Student: Which surface of the target does this nanobody cover?

Tutor: A helical stretch and the neighbouring strands and loops of a bacterial GCN5-related N-acetyltransferase. All structures and binding effects here are a prediction model's plausible guesses, not measurements.

Student: The target is: MEYYFENLSNEDRKPVIDIFNHYIENSFAAYFENKVSYDFFNGFMRISEGYPRIAVKSNNGELIGFALLRPYNPIPTFRRTAVISYFIKPTHIRKGIGKSILENLIGKAKEMGIDSILASISSLNEISINFHLKNGFMKCGVLSKVGHKFGKDFDEILMQKIL

The starting nanobody, numbered sequentially rather than by an antibody scheme, is: ELQLVESGGGLVQAGGSLTVSCAASGRTSSLLTMGWSRQAPGKERELVAGIRFDGRNTYADTVKGRFTISRDNAKNTLYLQMNSLKPEDTAMYYCAAVKIVTLNSFEEYWGQGTQVTVSG

Predicted structure:
């Protein structure tokens, strides 16, 4: 493989936020309207504390993606359900990296007793919806026209993988 | 309208101890976690410790064994007990909380900070 996984760490701050800001400004894959500062990385680390979180790096050490799980809900009743987020540098999409990320995170999720993974996907992000369908997620809900970005309304598509 | 107010910072000699506190007010039912971060002069803010409402405490490697995070649920107050303090621990200490907003978004809240200065 031309890439490897590491635990996400503070050294990844700048390239992680650069990737995230690219998707904020250029897509419906991130719901924020405006770029975030590099300090926002602390938020990613805090929401994923105690949960799987990985950096995806090329063989030369360049960060090309990142992924994390976080709790669905802080109330202990929901502790077996996690939410997935991942982003891959645009120059490295469609190379099987997304599937490898998902397989890695599922393995770690099972080890900690997670048995349900949720994803929230804009209806205008058809590539991501299709990717998740192909990888065993099922559409479990639609919140119609709850999002607005770039002058366009979109639905929030809720997808679930039972492990 | 979650508000976080830190207190208890001050000057302490190396090897000494200090406890900082964070009082949380407003709606806390949607909080995922609370914790402490610090910022030394000329450096980035770094995570120091966190407490999850499912009971797990986490610590940065640089403070493990010396710092203890705890919470008093009745008072909605977060504490950081800092022992065996080193000059490198000198920083502004910020209380932080994360609130889940939507399935795919969160907000982070910060207090104003409390200064801890370790001399010697």
């Amino acid at each position: 493989m031309e890439y490897y996984f590491e635990n996400l760490s503070n050294e990844d701050r700048k390239p992680v936020i650069d990737i995230f800001n690219h998707y904020i400004e250029n897509s419906f894959a991130a719901y924020f309207e405006n770029k975030v500062s590099y300090d926002f990385f602390n938020g990613f680390m805090r929401i994923s504390e105690g949960y799987p979180r990985i950096a995806v790096k090329s063989n030369n050490g360049e960060l090309i993606g990142f992924a994390l799980l976080r709790p669905y809900n802080p109330i202990p009743t929901f502790r077996r359900t996690a939410v997935i987020s991942y982003f891959i540098k645009p120059t490295h999409i469609r190379k099987g990296i997304g599937k490898s990320i998902l397989e890695n995170l599922i393995g770690k999720a099972k080890e900690m007793g997670i048995d349900s993974i949720l994803a929230s996907i804009s209806s205008l992000n058809e590539i991501s919806i299709n990717f998740h369908l192909k990888n065993g997620f099922m559409k479990c809900g639609v919140l119609s026209k709850v999002g607005h970005k770039f002058g366009k309304d979109f639905d929030e598509i809720l997808m679930q993988k039972i492990l | 309208e979650l508000q976080l107010v830190e207190s208890g910072g001050g000057l302490v000699q190396a090897g000494g101890s200090l406890t900082v506190s964070c009082a949380a007010s407003g709606r806390t039912s949607s909080l995922l976690t609370m914790g402490w971060s610090r910022q030394a002069p000329g450096k980035e803010r770094e995570l120091v410790a966190g407490i999850r409402f499912d009971g797990r405490n986490t610590y940065a490697d640089t403070v493990k064994g010396r710092f203890t995070i705890s919470r008093d649920n009745a008072k909605n107050t977060l504490y950081l007990q800092m022992n065996s303090l080193k000059p490198e621990d000198t920083a502004m200490y910020y209380c932080a909380a994360v609130k889940i907003v939507t399935l795919n978004s969160f907000e982070e809240y910060w207090g104003q900070g409390t200064q801890v200065t370790v001399s010697g």

The first step combines L31T, G35L, R52N and I100L. Binder Leu31 and Gly35 graze target Pro74 and Arg46 respectively, Arg52 contacts target Glu49 and Tyr51, and Ile100 rests on target Arg70. Before I order it, is it predicted to hurt binding?

Tutor: Yes, predicted binding suffers. No reliable pose emerges, and no single replacement can be blamed.

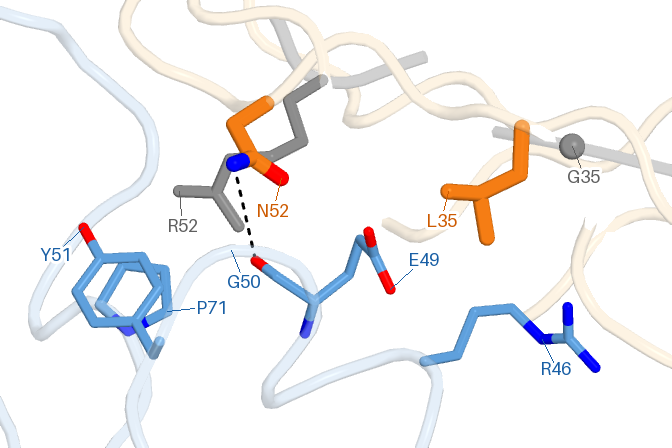
R52N and G35L, with old side chains gray, new ones orange, and target residues including Arg46, Glu49 and Tyr51 blue. These views use one predicted model apiece and draw its polar contacts as dashes; the discussion ignores those that don't recur across predictions.

Student: Binder Thr33, in CDR1, just brushes target Arg46. Should I worry about T33E?

Tutor: No, it is predicted to enhance binding, and becomes the running best. Glu33 lies against Arg46 and forms a salt bridge, so charge pairing probably explains the gain.

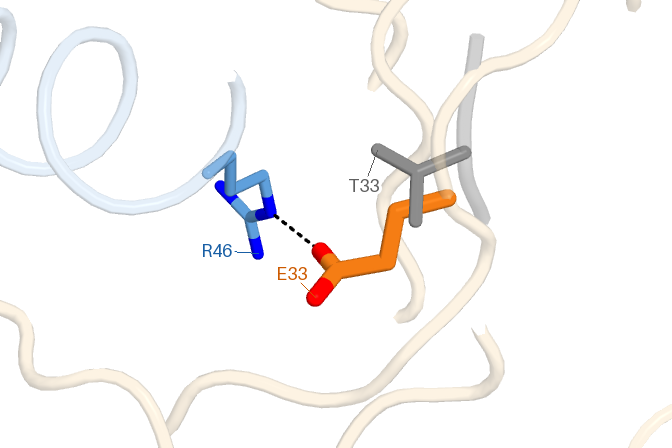
T33E beside target Arg46.

Student: Binder Thr58, in CDR2, leans on target Glu49. Would T58S raise or lower predicted binding?

Tutor: Lower it sharply, the model suggests, with no dependable pose. Serine lacks only a methyl group, and the contacts don't explain so large a drop.

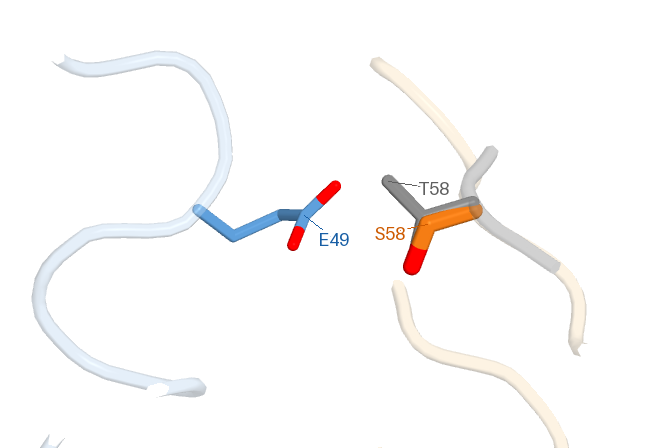
T58S beside target Glu49.

Student: In CDR3, Leu103 touches target Tyr72, Val83 and Ser120, while Phe106 covers target Phe40, Gly43, Phe44 and Ile47. Does L103H with F106N hurt?

Tutor: Yes, predicted binding suffers badly, and the pose is uncertain. Polar side chains probably suit these largely hydrophobic patches poorly.

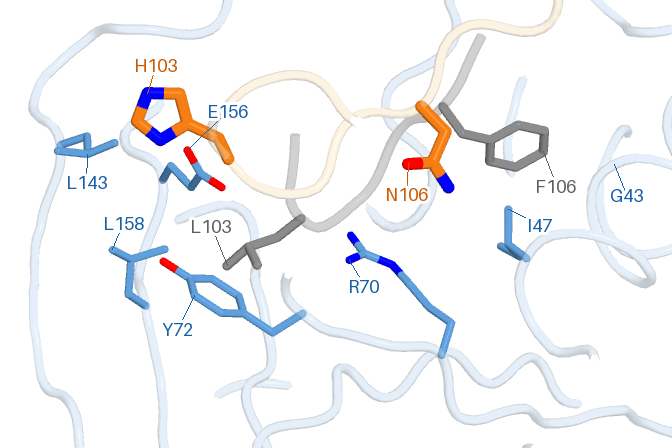
L103H and F106N laid onto the earlier pose, near target Ile47, Arg70 and Tyr72.

Student: Binder Asn104 touches target Tyr31 and hydrogen-bonds to the backbone of target Ser120. Might N104S wreck predicted binding?

Tutor: No, binding is expected to improve, so the replacement carries forward. Ser104 keeps only the Tyr31 contact. A smaller side chain may fit more easily, though the contacts don't establish that.

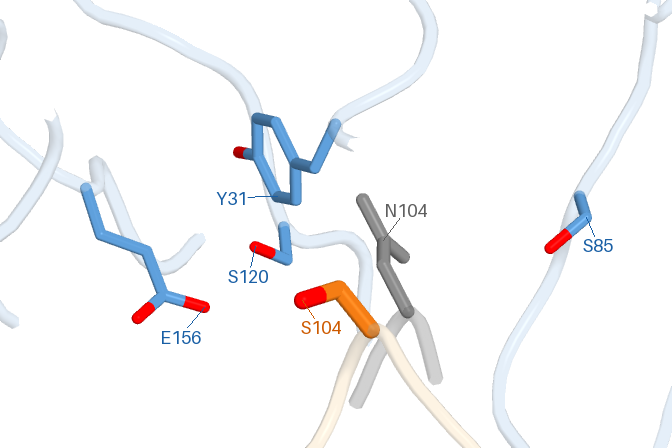
N104S near target Tyr31, Ser120 and Glu156.

Student: Binder Glu33 pairs with target Arg46. Relative to the running best, would E33T raise or lower modelled binding?

Tutor: Lower it, by prediction. Threonine still touches Arg46 but cannot form the salt bridge, which is the likely cost.

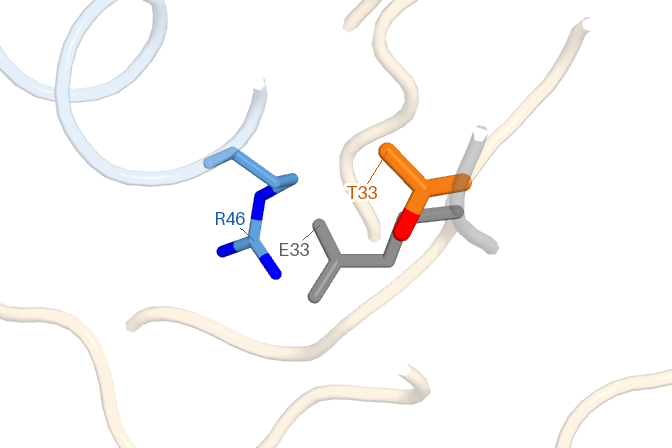
E33T beside target Arg46.

Student: Binder Leu32 touches target Ile47 and Pro71; binder Val98 and Glu108 engage target Arg46, and Phe106 sits by target Phe40. Before I order L32W, V98W, F106Y and E108L together, do they hurt?

Tutor: Yes, modelled binding falls steeply. Trp98 and Tyr106 keep their partners, but Trp32 has no steady contact, and both binder positions 33 and 108 lose their salt bridges to Arg46. Losing that charge pairing may contribute.

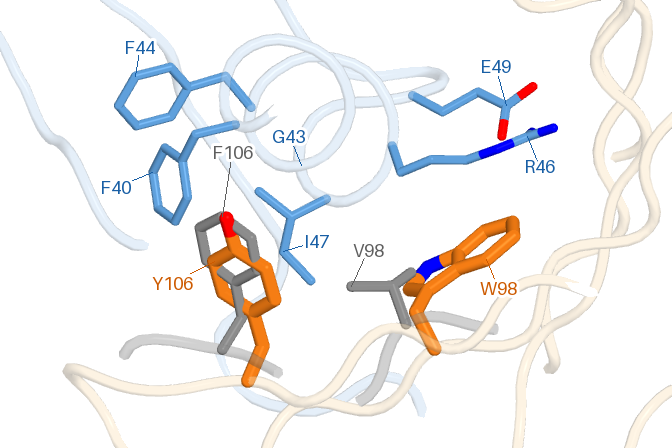
F106Y and V98W near target Phe40, Arg46 and Ile47.

Student: Binder Phe53 lies against target Pro71 and Pro74, and Ile100 against target Arg70. Should F53Y with I100A worry me?

Tutor: Yes, binding is predicted to worsen greatly, with no trustworthy pose. Alanine may leave a gap, or tyrosine's hydroxyl may fit poorly; this step can't separate them.

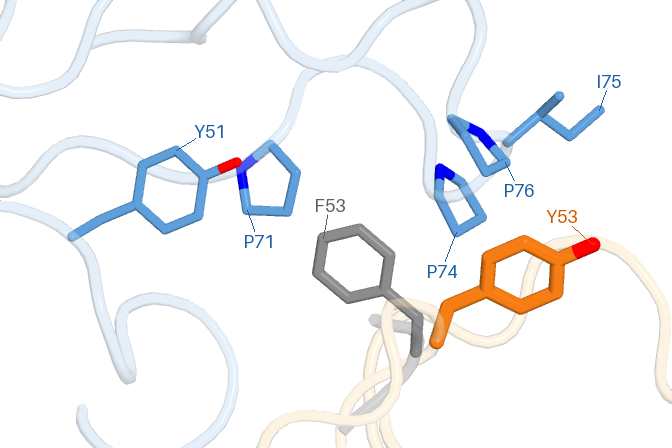
F53Y near target Tyr51, Pro71 and Pro74.

Student: Binder Leu103 touches target Tyr72, Val83, Leu118 and Ser120, and Phe106 meets target Phe40, Gly43 and Ile47. Which way would L103V with F106W be expected to move binding?

Tutor: Up, the model predicts, and both carry forward. Val103 keeps a backbone hydrogen bond to target Arg70 and trades Ser120 for target Leu158. Trp106 adds target Phe44. The larger ring plausibly fills that hydrophobic patch better, though neither replacement is tested alone.

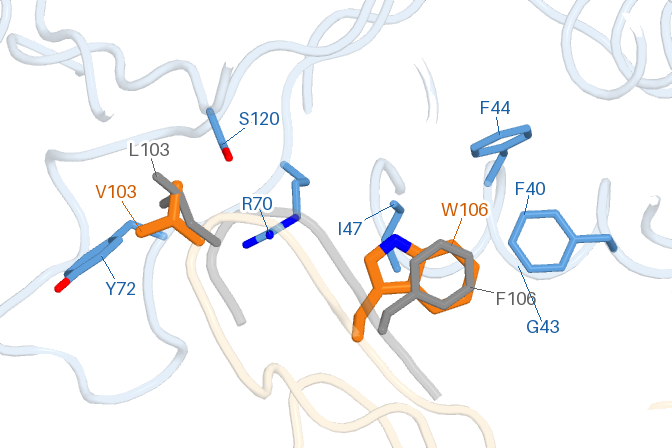
L103V and F106W near target Phe40, Phe44, Arg70 and Tyr72.

Student: Binder Arg52 hydrogen-bonds to the backbone of target Arg46 and Glu49. Does R52T hurt?

Tutor: Yes, predicted binding suffers severely. Thr52 still touches Glu49 but seems too short for those bonds, and binder Glu33 loses its salt bridge too.

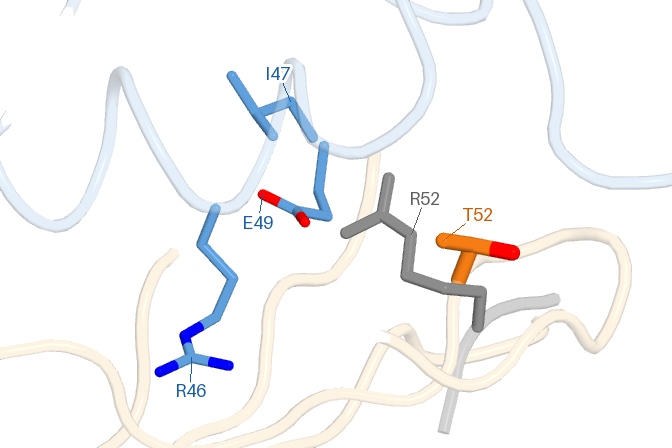
R52T near target Arg46, Ile47 and Glu49.

Student: Binder Arg56 skims target Glu49 and Gly50, and Thr58 rests on that glutamate. Should I fear R56V with T58S?

Tutor: Yes, binding is predicted to worsen. Ser58 still meets Glu49, while Val56 has no stable partner. Binder Arg52 loses its bond to target Arg46, so CDR2 may sit less well.

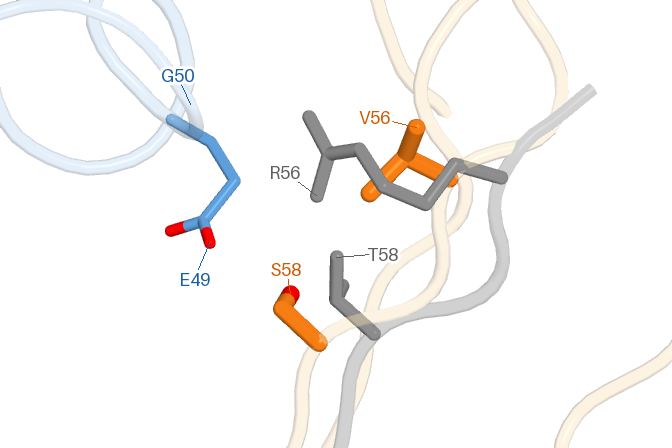
T58S and R56V near target Glu49 and Gly50.

Student: Binder Arg52 holds the target backbone, and Val98 touches target Arg46. Would R52N with V98W raise or lower predicted binding?

Tutor: Lower it greatly, in the model, leaving no convincing pose. Asparagine lacks arginine's reach and tryptophan may crowd the interface; either could be responsible.

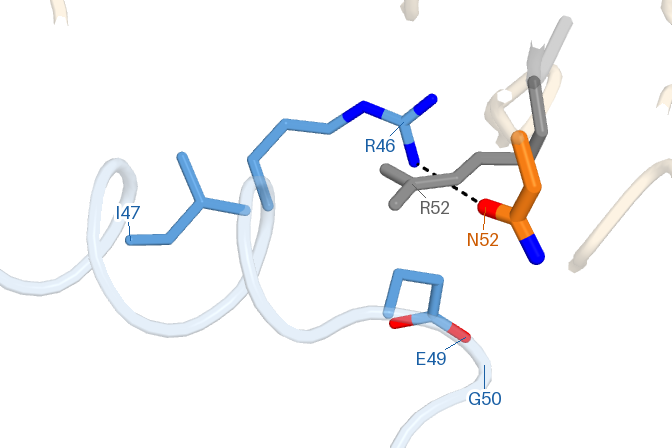
R52N near target Arg46, Glu49 and Gly50.

Student: Binder Glu33 still bridges to target Arg46. With Val103 and Trp106 now in the binder, does E33T hurt?

Tutor: Yes, predicted binding suffers again. Thr33 touches Arg46 without balancing its charge, probably the same weakness as before.

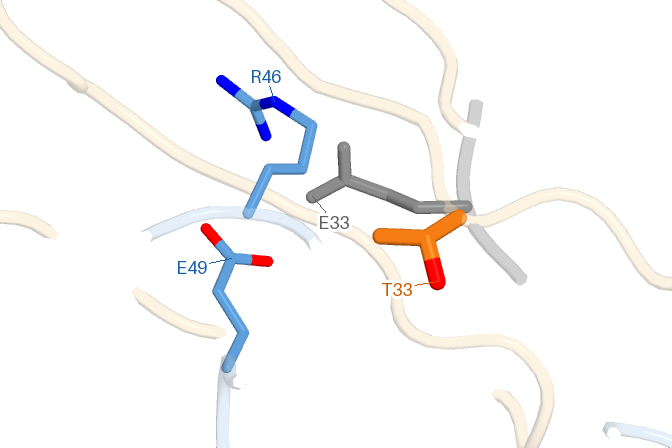
E33T near target Arg46 and Glu49.

Student: Binder Ala96 grazes target Arg46, Glu108 pairs with it, Ile100 touches target Arg70 and Pro74, and Trp106 covers target Phe40 and Phe44. Should A96Y, I100E, W106Y and E108D together worry me?

Tutor: Yes, binding is predicted to worsen greatly, and the model cannot place the nanobody reliably. Added charge at 100, bulk at 96 or the smaller side chains at 106 and 108 could be responsible.

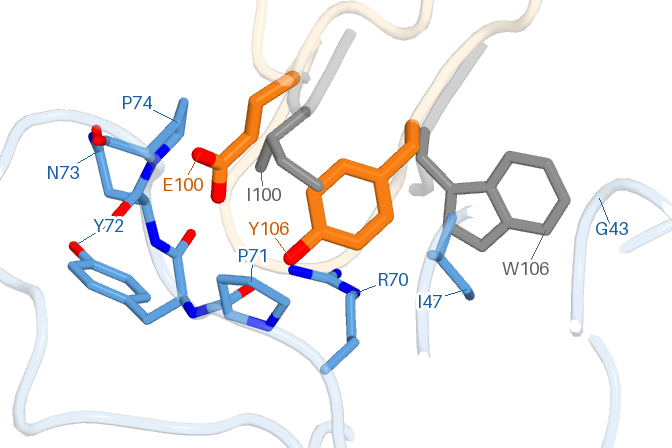
W106Y and I100E laid onto the earlier pose, near target Ile47, Arg70 and Pro74.

Student: Binder Ser29 has no consistent partner, Glu33 pairs with target Arg46, and binder Arg56 and Thr58 lie by target Glu49. Would S29F, E33T, R56V and T58G together raise or lower predicted binding?

Tutor: Raise it, the model predicts, and all four join the running best. Phe29 makes no lasting contact, Thr33 touches Arg46, Val56 only grazes the target, and Gly58's backbone hydrogen-bonds to Glu49. Glycine may let CDR2 settle closer, offsetting the lost salt bridge, but no replacement can take sole credit.

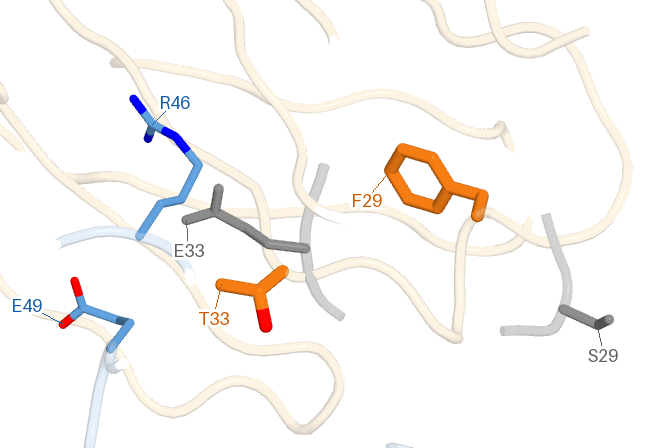
E33T and S29F, with target Arg46 and Glu49.

Student: Binder Gly50 brushes target Glu49, and Trp106 contacts target Phe40, Phe44, Ile47 and Arg70. Before I order G50K with W106H, does that pair hurt?

Tutor: Yes, predicted binding suffers heavily, and the pose is unresolved. Histidine offers less hydrophobic surface, and lysine may lack room.

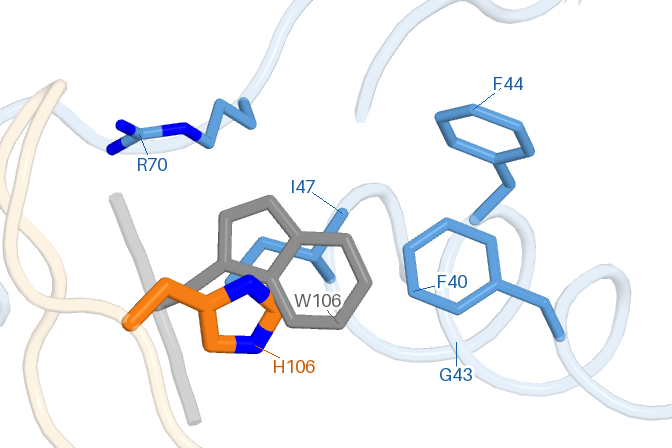
W106H laid onto the earlier pose, near target Phe40, Phe44 and Ile47.

Student: Binder Gly50 only just reaches target Glu49. Should G50H worry me?

Tutor: Yes, binding is predicted to fall sharply. His50 hydrogen-bonds to Glu49, but the framework loses bonds to target Asn10 and Asn42, suggesting that the bulk shifts the nanobody.

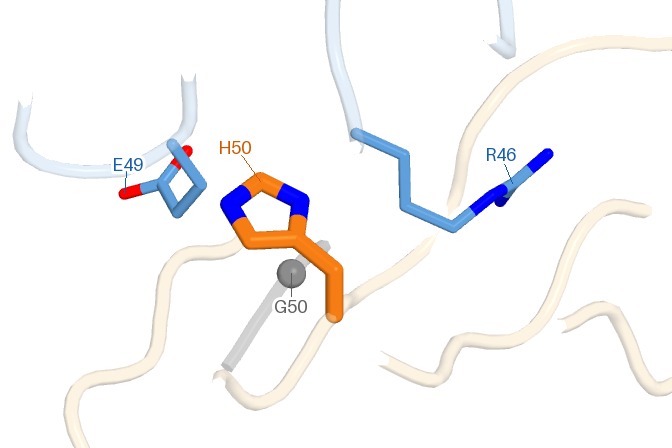
G50H near target Arg46 and Glu49.

Student: Which design is best overall?

Tutor: The one with S29F, R56V, T58G, L103V, N104S and F106W, predicted to bind far better than the start: ELQLVESGGGLVQAGGSLTVSCAASGRTFSLLTMGWSRQAPGKERELVAGIRFDGVNGYADTVKGRFTISRDNAKNTLYLQMNSLKPEDTAMYYCAAVKIVTVSSWEEYWGQGTQVTVSG

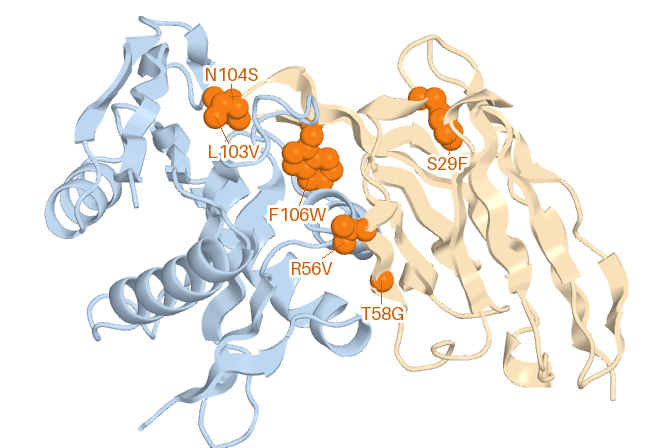
The final complex, with the target pale blue, the binder pale orange and side chains differing from the start as orange spheres.

Student: What does this target want from a binder?

Tutor: The predictions favor a hydrophobic CDR3: Trp106 against target Phe40, Phe44 and Ile47, Val103 by target Tyr72, and Ile100 by target Pro74, alongside a small Ser104. In CDR2 they favor a long Arg52 that reaches the target backbone, and glycine at 50; glycine at 58 works in combination. Binder Glu33 beats threonine beside target Arg46 whenever compared alone, though the best design does without it. The predictions argue against shortening 52, enlarging 50, serine at 58, and combinations that make the CDR3 anchors more polar.